Designing a minibinder for N-alpha-acetyltransferase 40

The target is N-alpha-acetyltransferase 40 from Schizosaccharomyces, possibly a single domain of it.

Target sequence: MTDKTKQKWNISDEAYLEKNGLTMEFFSLMENNALKECFALVKENMQCLYENSVLRWDEGEKWREMSMDTLRYVCLYSTERHELVGFMSFEETVEADLPCLYLYELQITMKMRRKGCGSWLMKQLLRIAERRQIPYVFLTVFGKNEQALKFYRQFHFSPHATSPQSKMFRSGKVVHPDYYILYTRV

Starting binder sequence: MVRLSGEARITLAEYRRLAEAQGVELEHHREALRDLVRDAYEQGLAYNTFRNERGELAMEVWPRQ

In silico complex, binder last:
């Protein structure tokens, strides 16, 4: 019989979508038109963070990453207008010998922020990991993205040993990483 | 795994050349940076990334703890 905790999560999932007038679509292999919408949202939300980091913003590189056939997408649309309001993308992989889901993107439109949309997506990611018996979730986050850092902390993400580290020089100078690699146990 | 010096600075271009010289095949669907991070981690190295004077993406590695 199904675990009572898993049944409880399943029961609540559709209620959030119905309450907020949202439709969810899952893509095992991303479609080009949906990918264009997701890419535009990433650019809108993230371009400045990339430009102010060691990584820089490169549209070609971001598009290639987002087009990888190992990525799975969960997209949320307004039911009324069928407009993208948020999405996540993730890959089942192995990091530091740990089986994991790697969260590549979790993006919400400005209109839908602070309505629990990001938390709902994260809960679905954790539920997918649990159902597939995958013990970890990993992600990368810019150090200057204070809102994202606060968000991931509430889901018990913490730095993994593969995260870049600060270096203190003999002069007393400290150079901090532009980004961190975080993980949580499912 | 590409063998790295225990304390060094390496650009992604240099890393790719090291991989070729050592006969190591890099994962083609990931950025070479991720392969380099994995190699540093497996060899007990801490790291941080930077852009050098020519604007090239590079990594500085040193012994972890």
């Amino acid at each position: 019989m199904t675990d009572k905790t898993k049944q409880k999560w399943n029961i609540s999932d559709e209620a959030y979508l119905e309450k907020n007038g949202l439709t969810m679509e899952f893509f095992s292999l991303m479609e080009n038109n949906a990918l264009k919408e997701c890419f535009a949202l990433v650019k809108e939300n993230m371009q400045c963070l990339y430009e102010n980091s060691v990584l820089r913003w490169d549209e070609g590189e971001k598009w290639r990453e987002m087009s990888m056939d190992t990525l799975r997408y969960v997209c949320l649309y307004s039911t009324e207008r069928h407009e993208l309001v948020g999405f996540m993308s993730f890959e089942e992989t192995v990091e530091a010998d740990l089986p994991c889901l790697y969260l590549y993107e979790l993006q919400i439109t400005m209109k839908m922020r602070r309505k629990g949309c990001g938390s709902w997506l994260m809960k679905q990611l954790l539920r997918i990991a649990e159902r597939r018996q995958i013990p970890y979730v990993f992600l990368t986050v810019f150090g200057k993205n204070e809102q994202a850092l606060k968000f991931y902390r509430q889901f018990h993400f913490s730095p993994h040993a593969t995260s870049p580290q600060s270096k203190m020089f003999r002069s007393g100078k400290v150079v901090h990483p532009d980004y961190y690699i975080l993980y949580t146990r499912v | 795994m590409v063998r790295l010096s225990g304390e060094a600075r390496i650009t992604l271009a240099e890393y790719r050349r090291l991989a070729e010289a050592q006969g190591v095949e890099l994962e083609h669907h990931r950025e070479a940076l991720r392969d380099l991070v994995r190699d540093a981690y497996e060899q007990g190295l801490a790291y941080n990334t930077f852009r050098n004077e020519r604007g090239e993406l590079a990594m500085e590695v040193w012994p972890r703890q």

All structures and changes in binding described here are predictions, not measurements.

In the binder's second helix, E31 lies near the target's like-charged E61, while R34 forms a salt bridge with target E95, packs on Y102 and hydrogen-bonds to Y104. Does E31->Y + R34->T damage predicted binding? It does, and the starting design remains the incumbent. Neither new residue keeps a steady contact. Losing the arginine's interactions probably outweighs any relief from repulsion, though the two changes cannot be separated.

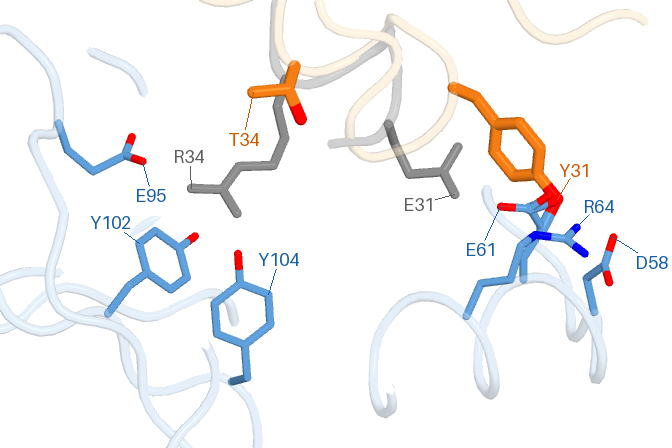
E31->Y + R34->T near target E61, E95, Y102 and Y104, with old side chains gray, new ones orange and target residues blue. Only one of the repeated predictions is pictured each time, with dashes for its possible hydrogen bonds; only those that persist from model to model count as bonds in the text.

W62, in the binder's third strand, rests against target Q165 and K167. Would you expect W62->Y to push affinity up or down? Far down, by prediction. The candidate has no reliable bound position, so there are no new contacts to inspect. Tyrosine's smaller ring may cover these long side chains too poorly.

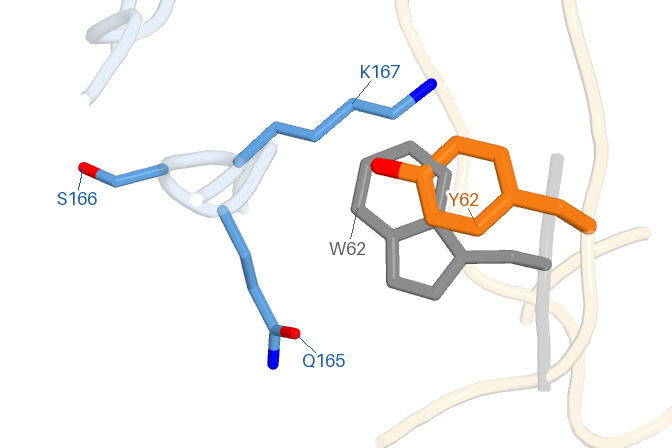
W62->Y beside target Q165, S166 and K167.

On the same strand, binder E60 packs against target K167 and forms a salt bridge with it. How does E60->M affect the thermodynamic favourability of binding? The prediction hardly moves, and the incumbent stays. Methionine still lies along K167 and also reaches target F169, so added nonpolar contact may make up for the lost charge pair.

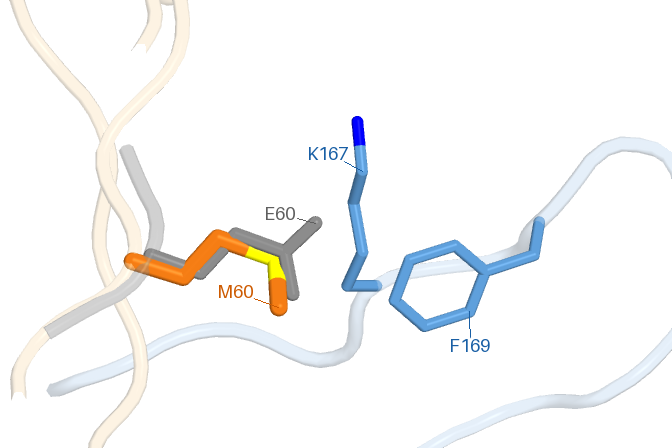
E60->M with target K167 and F169.

N48, in the binder's second strand, packs against target P177. In which direction does N48->S push predicted binding? Steeply downward, and the change is dropped. No convincing complex emerges. Serine is polar like asparagine but shorter, and may fail to reach the target.

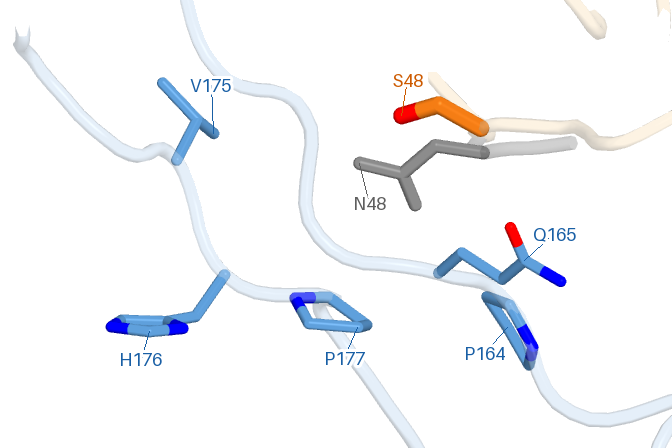
N48->S near target Q165, V175 and P177.

Binder R30, in the second helix, hydrogen-bonds to target T93 and pairs with E95. Binder R51, in the second strand, hydrogen-bonds to the backbone of target V54 and L55 and packs on V54 and the like-charged R56. Does R30->E + R51->F harm binding? The prediction says it does, badly, leaving the binder's placement uncertain. Glutamate could repel E95, and a phenylalanine side chain cannot donate hydrogen bonds; either might be responsible.

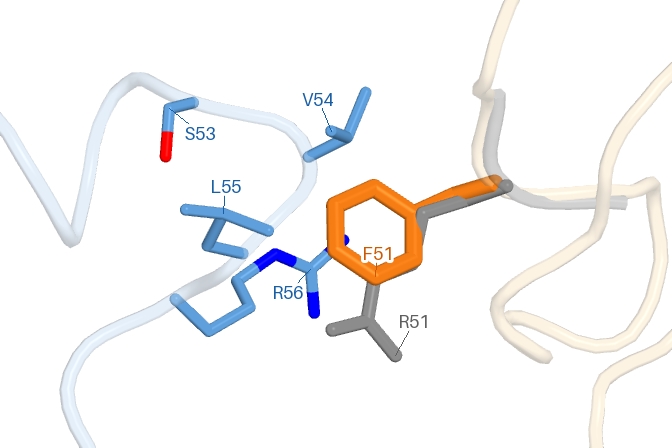
R51->F, overlaid on the earlier pose, beside target V54, L55 and R56.

The binder's A46, in the second strand, grazes target Q165, and its L57, in the third, packs on target V54. What is your view of A46->G + L57->F: higher affinity or lower? Predicted affinity is much lower, with no trustworthy pose. Glycine may loosen the strand, or the rigid ring may fit poorly where leucine sat.

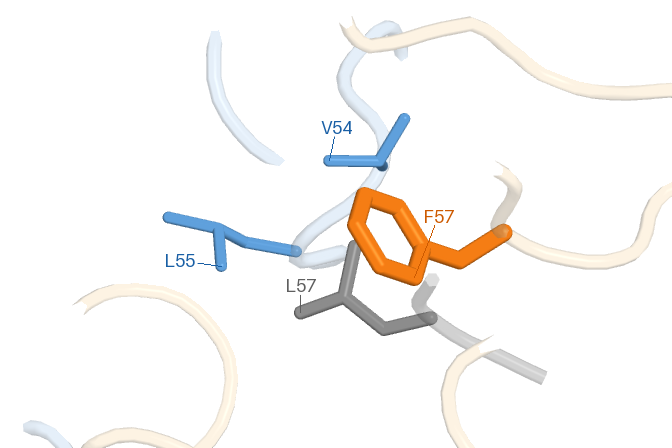
L57->F beside target V54 and L55.

Binder F50 only brushes target V54, while its neighbour R51 grips the backbone of that target loop. Does binding become more or less favourable with F50->N + R51->N? Far less, as modelled, and the candidate finds no dependable position. Asparagine may be too short to replace arginine's hydrogen bonds, but losing the phenylalanine could also unsettle the binder's fold.

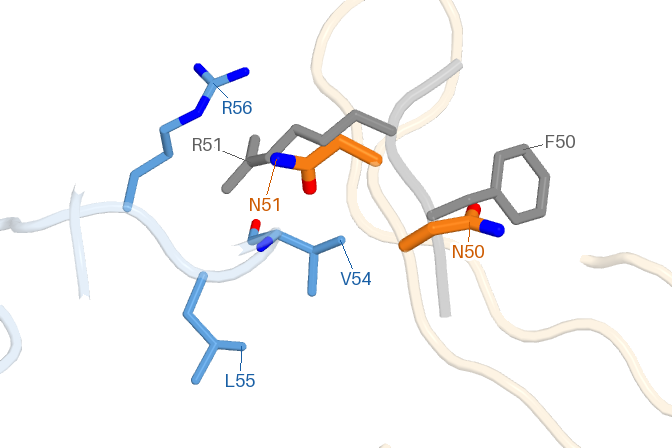
F50->N + R51->N, overlaid on the earlier pose, near target V54, L55 and R56.

H28, in a binder loop, has no steady target contact, and T49, in the second strand, lightly touches target V54 and Y179. Which way does H28->N + T49->P move predicted binding? Sharply upward, and this candidate becomes the incumbent. N28 packs on target R64 and E65, P49 packs on target Y179, and binder H29 now lies against target E61, hydrogen-bonding to it through its own backbone. The small amide may let the loop approach the target helix, while proline offers a nonpolar ring to the tyrosine. Neither change can be credited alone.

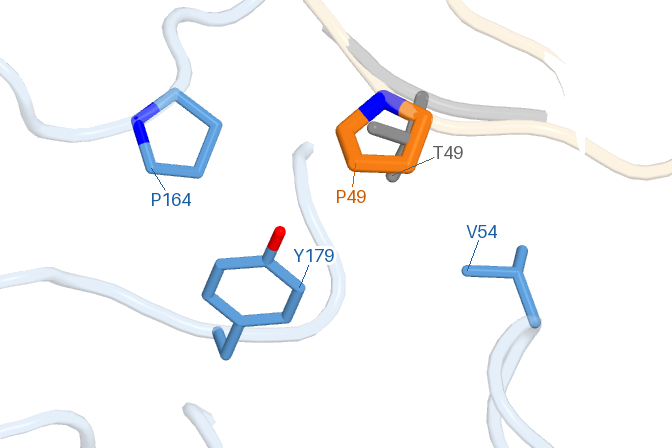
T49->P with target V54, P164 and Y179.

In the new incumbent, N28 rests on target R64 and E65. Binder R30 now packs on target E65 and Y104 and forms a salt bridge with E65, though it lies near the like-charged K62. Is N28->I + R30->K damaging? Yes, predicted binding suffers greatly. I28 has no steady contact, K30 just skims target E61 and E65, and binder H29 loses its hold on E61. Isoleucine may suit this charged helix poorly, and lysine keeps arginine's charge without its broad hydrogen-bonding tip.

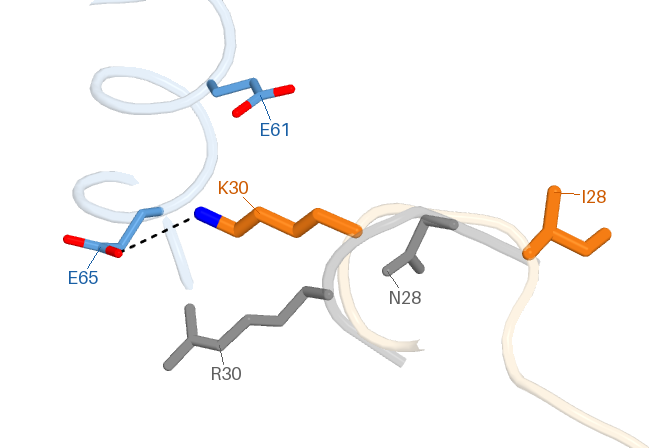
N28->I + R30->K near target E61 and E65, with the old binder overlaid on the new pose.

Y47, in the binder's second strand, packs along target T162, S163 and P164. It hydrogen-bonds to the backbone of T162, and its own backbone pairs with that of target Q165. Do you think Y47->F raises or lowers affinity? It lowers the predicted affinity a great deal, so tyrosine stays. Phenylalanine keeps the packing and backbone pairing but loses the bond to T162, while binder Y41 and A46 lose contact with target H160 and Q165, respectively. The missing hydroxyl is a tempting explanation, but this comparison cannot show that every residue here needs one.

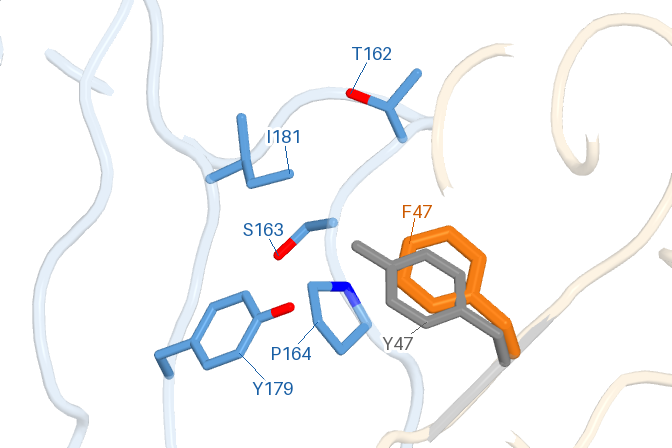
Y47->F beside target T162, S163 and P164.

Y41, in the binder's second helix, lies against target A96, H160, A161 and T162. What does Y41->R do to the favourability of binding? The computed favourability falls steeply. Arginine gains a salt bridge with target D97 but gives up the tyrosine's packing, and binder V37 parts from T162. An exposed charge pair is apparently poor compensation for a well-seated ring.

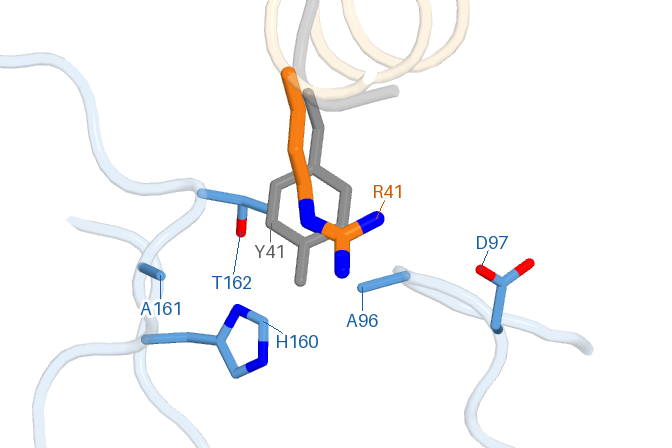
Y41->R among target A96, D97, H160, A161 and T162.

Return to binder Y47, with its packing on target T162 to P164 and its hydrogen bonds to T162 and Q165. Where does Y47->M send predicted binding? Nowhere much, and the incumbent is kept. Methionine retains only the backbone pairing with Q165, while binder P49 picks up target V54. The bond to T162 is therefore not indispensable, and the contacts do not explain why methionine fares so much better than phenylalanine.

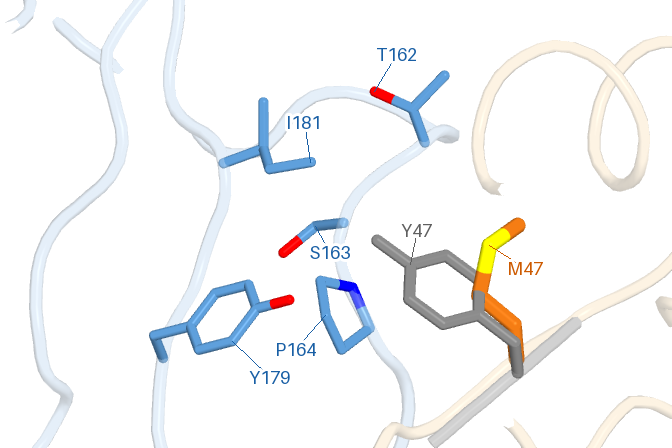
Y47->M near target T162, S163 and P164.

Binder L57 now packs on both V54 and L55 of the target. Can you judge whether L57->Q hurts binding? It does, severely, in the prediction. Glutamine keeps V54 but loses L55, and farther away binder H29 and R30 lose packing on target E61 and E65. A polar amide probably suits this greasy patch less well than leucine, and the binder may shift as a result.

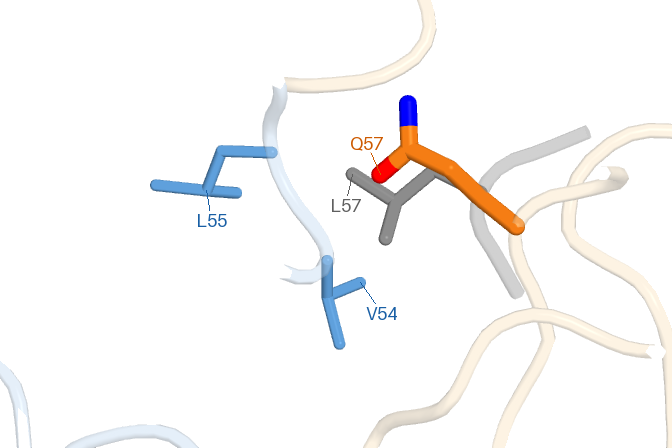
L57->Q with target V54 and L55.

H29, in the binder's second helix, packs on target E61 and hydrogen-bonds to it through the backbone. Would you bet on H29->Q moving affinity up or down? Predicted affinity goes up, making this candidate the incumbent. Glutamine keeps the same contacts, and R16 in the binder's first helix gains a salt bridge with E61. Replacing the ring with a flexible side chain may give that arginine room to approach.

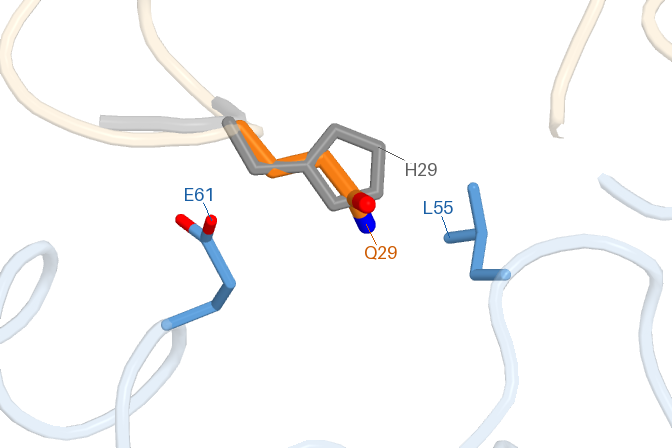
H29->Q near target L55 and E61.

In this incumbent, binder E60 still packs and pairs with target K167. How favourable is binding with E60->M in the new setting? About as favourable as without it, by prediction, so glutamate stays. Methionine again touches K167 and F169; elsewhere, binder R38 pairs with target E95 and binder P49 leaves target P164. Packing and charge pairing again look interchangeable here.

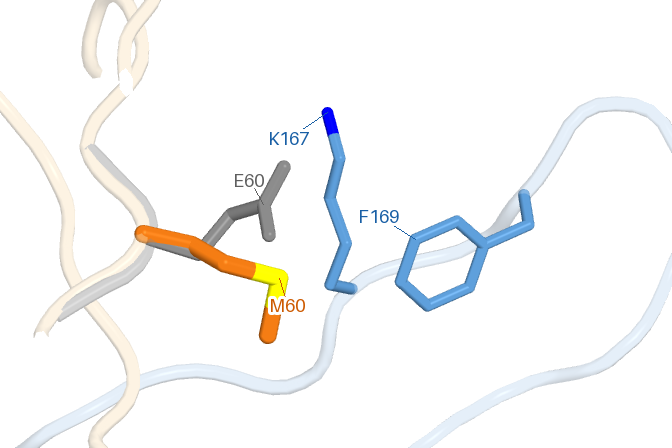
E60->M beside target K167 and F169.

Binder N48 now hydrogen-bonds to the backbone of target V175 as well as packing on P177. In which direction does N48->Q push binding? Neither, according to the prediction, and the incumbent stands. Glutamine keeps those contacts, adds a bond to the backbone of target Q165 and packs on V175. Given the serine result, an amide with enough reach seems to suffice. The extra contacts may be offset by the cost of ordering a longer side chain.

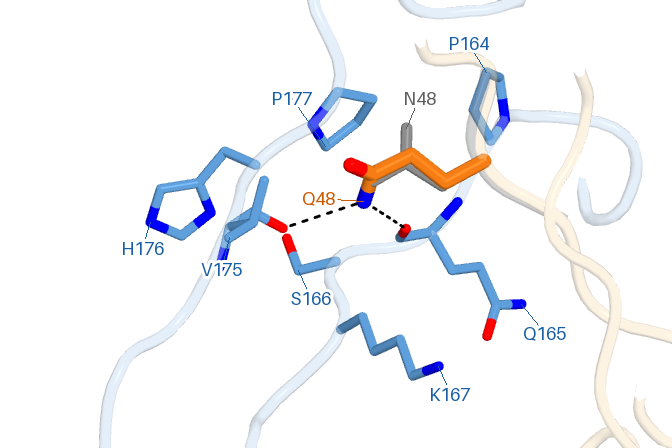
N48->Q among target Q165, V175 and P177.

The binder's N28 sits against target R64 and E65, and its L57 against target V54 and L55. Does N28->H + L57->Y weaken predicted binding? Greatly, and no credible pose remains. Restoring histidine may undo the loop's fit, or tyrosine may be too bulky. Both candidates with a ring at 57 fare poorly, but each carries a second change.

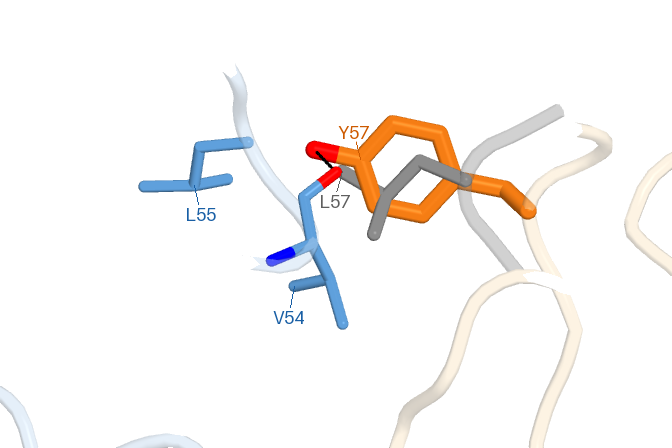
L57->Y beside target V54 and L55.

Binder F50, which follows P49 in the second strand, makes only glancing contact with target V54. What do you expect from F50->P, more affinity or less? Much less is predicted, with no settled placement on the target, and the change is dropped. So slight a contact hardly explains this. Phenylalanine may support the binder's fold, and a second consecutive proline could distort the strand.

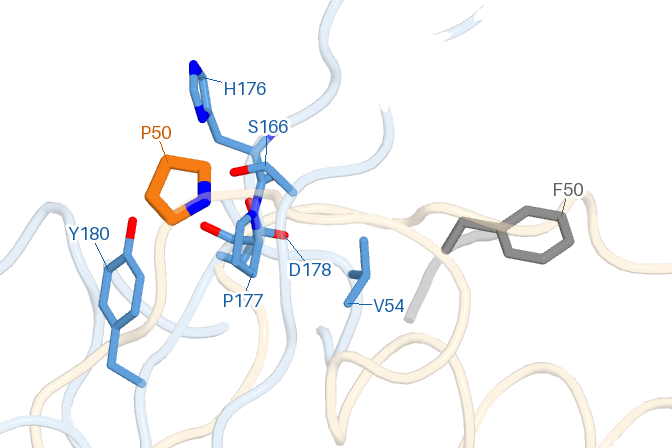
F50->P, overlaid on the earlier pose, near target V54, H176 and P177.

The best design overall carries H28->N + H29->Q + T49->P. It is predicted to bind far better than the starting design, with a confidently modelled interface.

Final binder sequence: MVRLSGEARITLAEYRRLAEAQGVELENQREALRDLVRDAYEQGLAYNPFRNERGELAMEVWPRQ

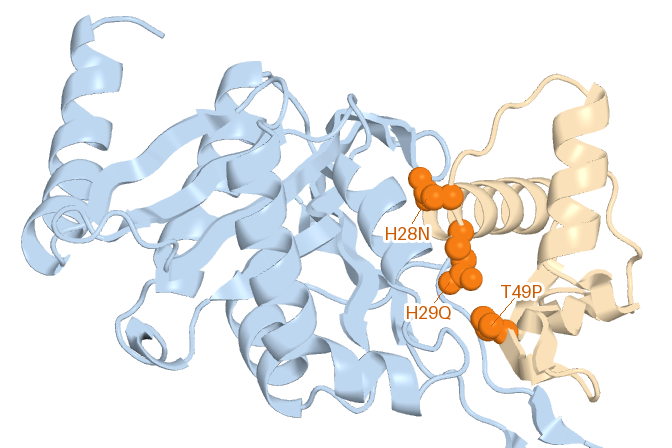
The whole final complex, with the target pale blue, the binder pale orange and side chains that differ from the start as orange spheres.

Against the target's charged helix from E61 to E65, the predictions favor amides at binder positions 28 and 29, with R16 reaching E61 and R30 reaching E65. They also favor keeping R34 for target E95. The evidence for N28, R30 and R34 comes only from paired changes.

Along the target's loops from H160 to P177 and nearby Y179, the predictions favor tyrosine at binder position 41, tyrosine or methionine at 47, asparagine or glutamine at 48, and tryptophan at 62. Proline suits 49, though it is tested only together with N28, and position 60 accepts glutamate or methionine. At target V54 and L55, they favor leucine at 57 and, less certainly, arginine at 51 to bond with the backbone.

The predictions argue against trading the ring at 41 for a charge, shortening 48, making 57 polar or putting proline at 50. Even the mild-looking Y47->F and W62->Y are predicted to be costly, so chemical resemblance alone is a poor guide on this surface.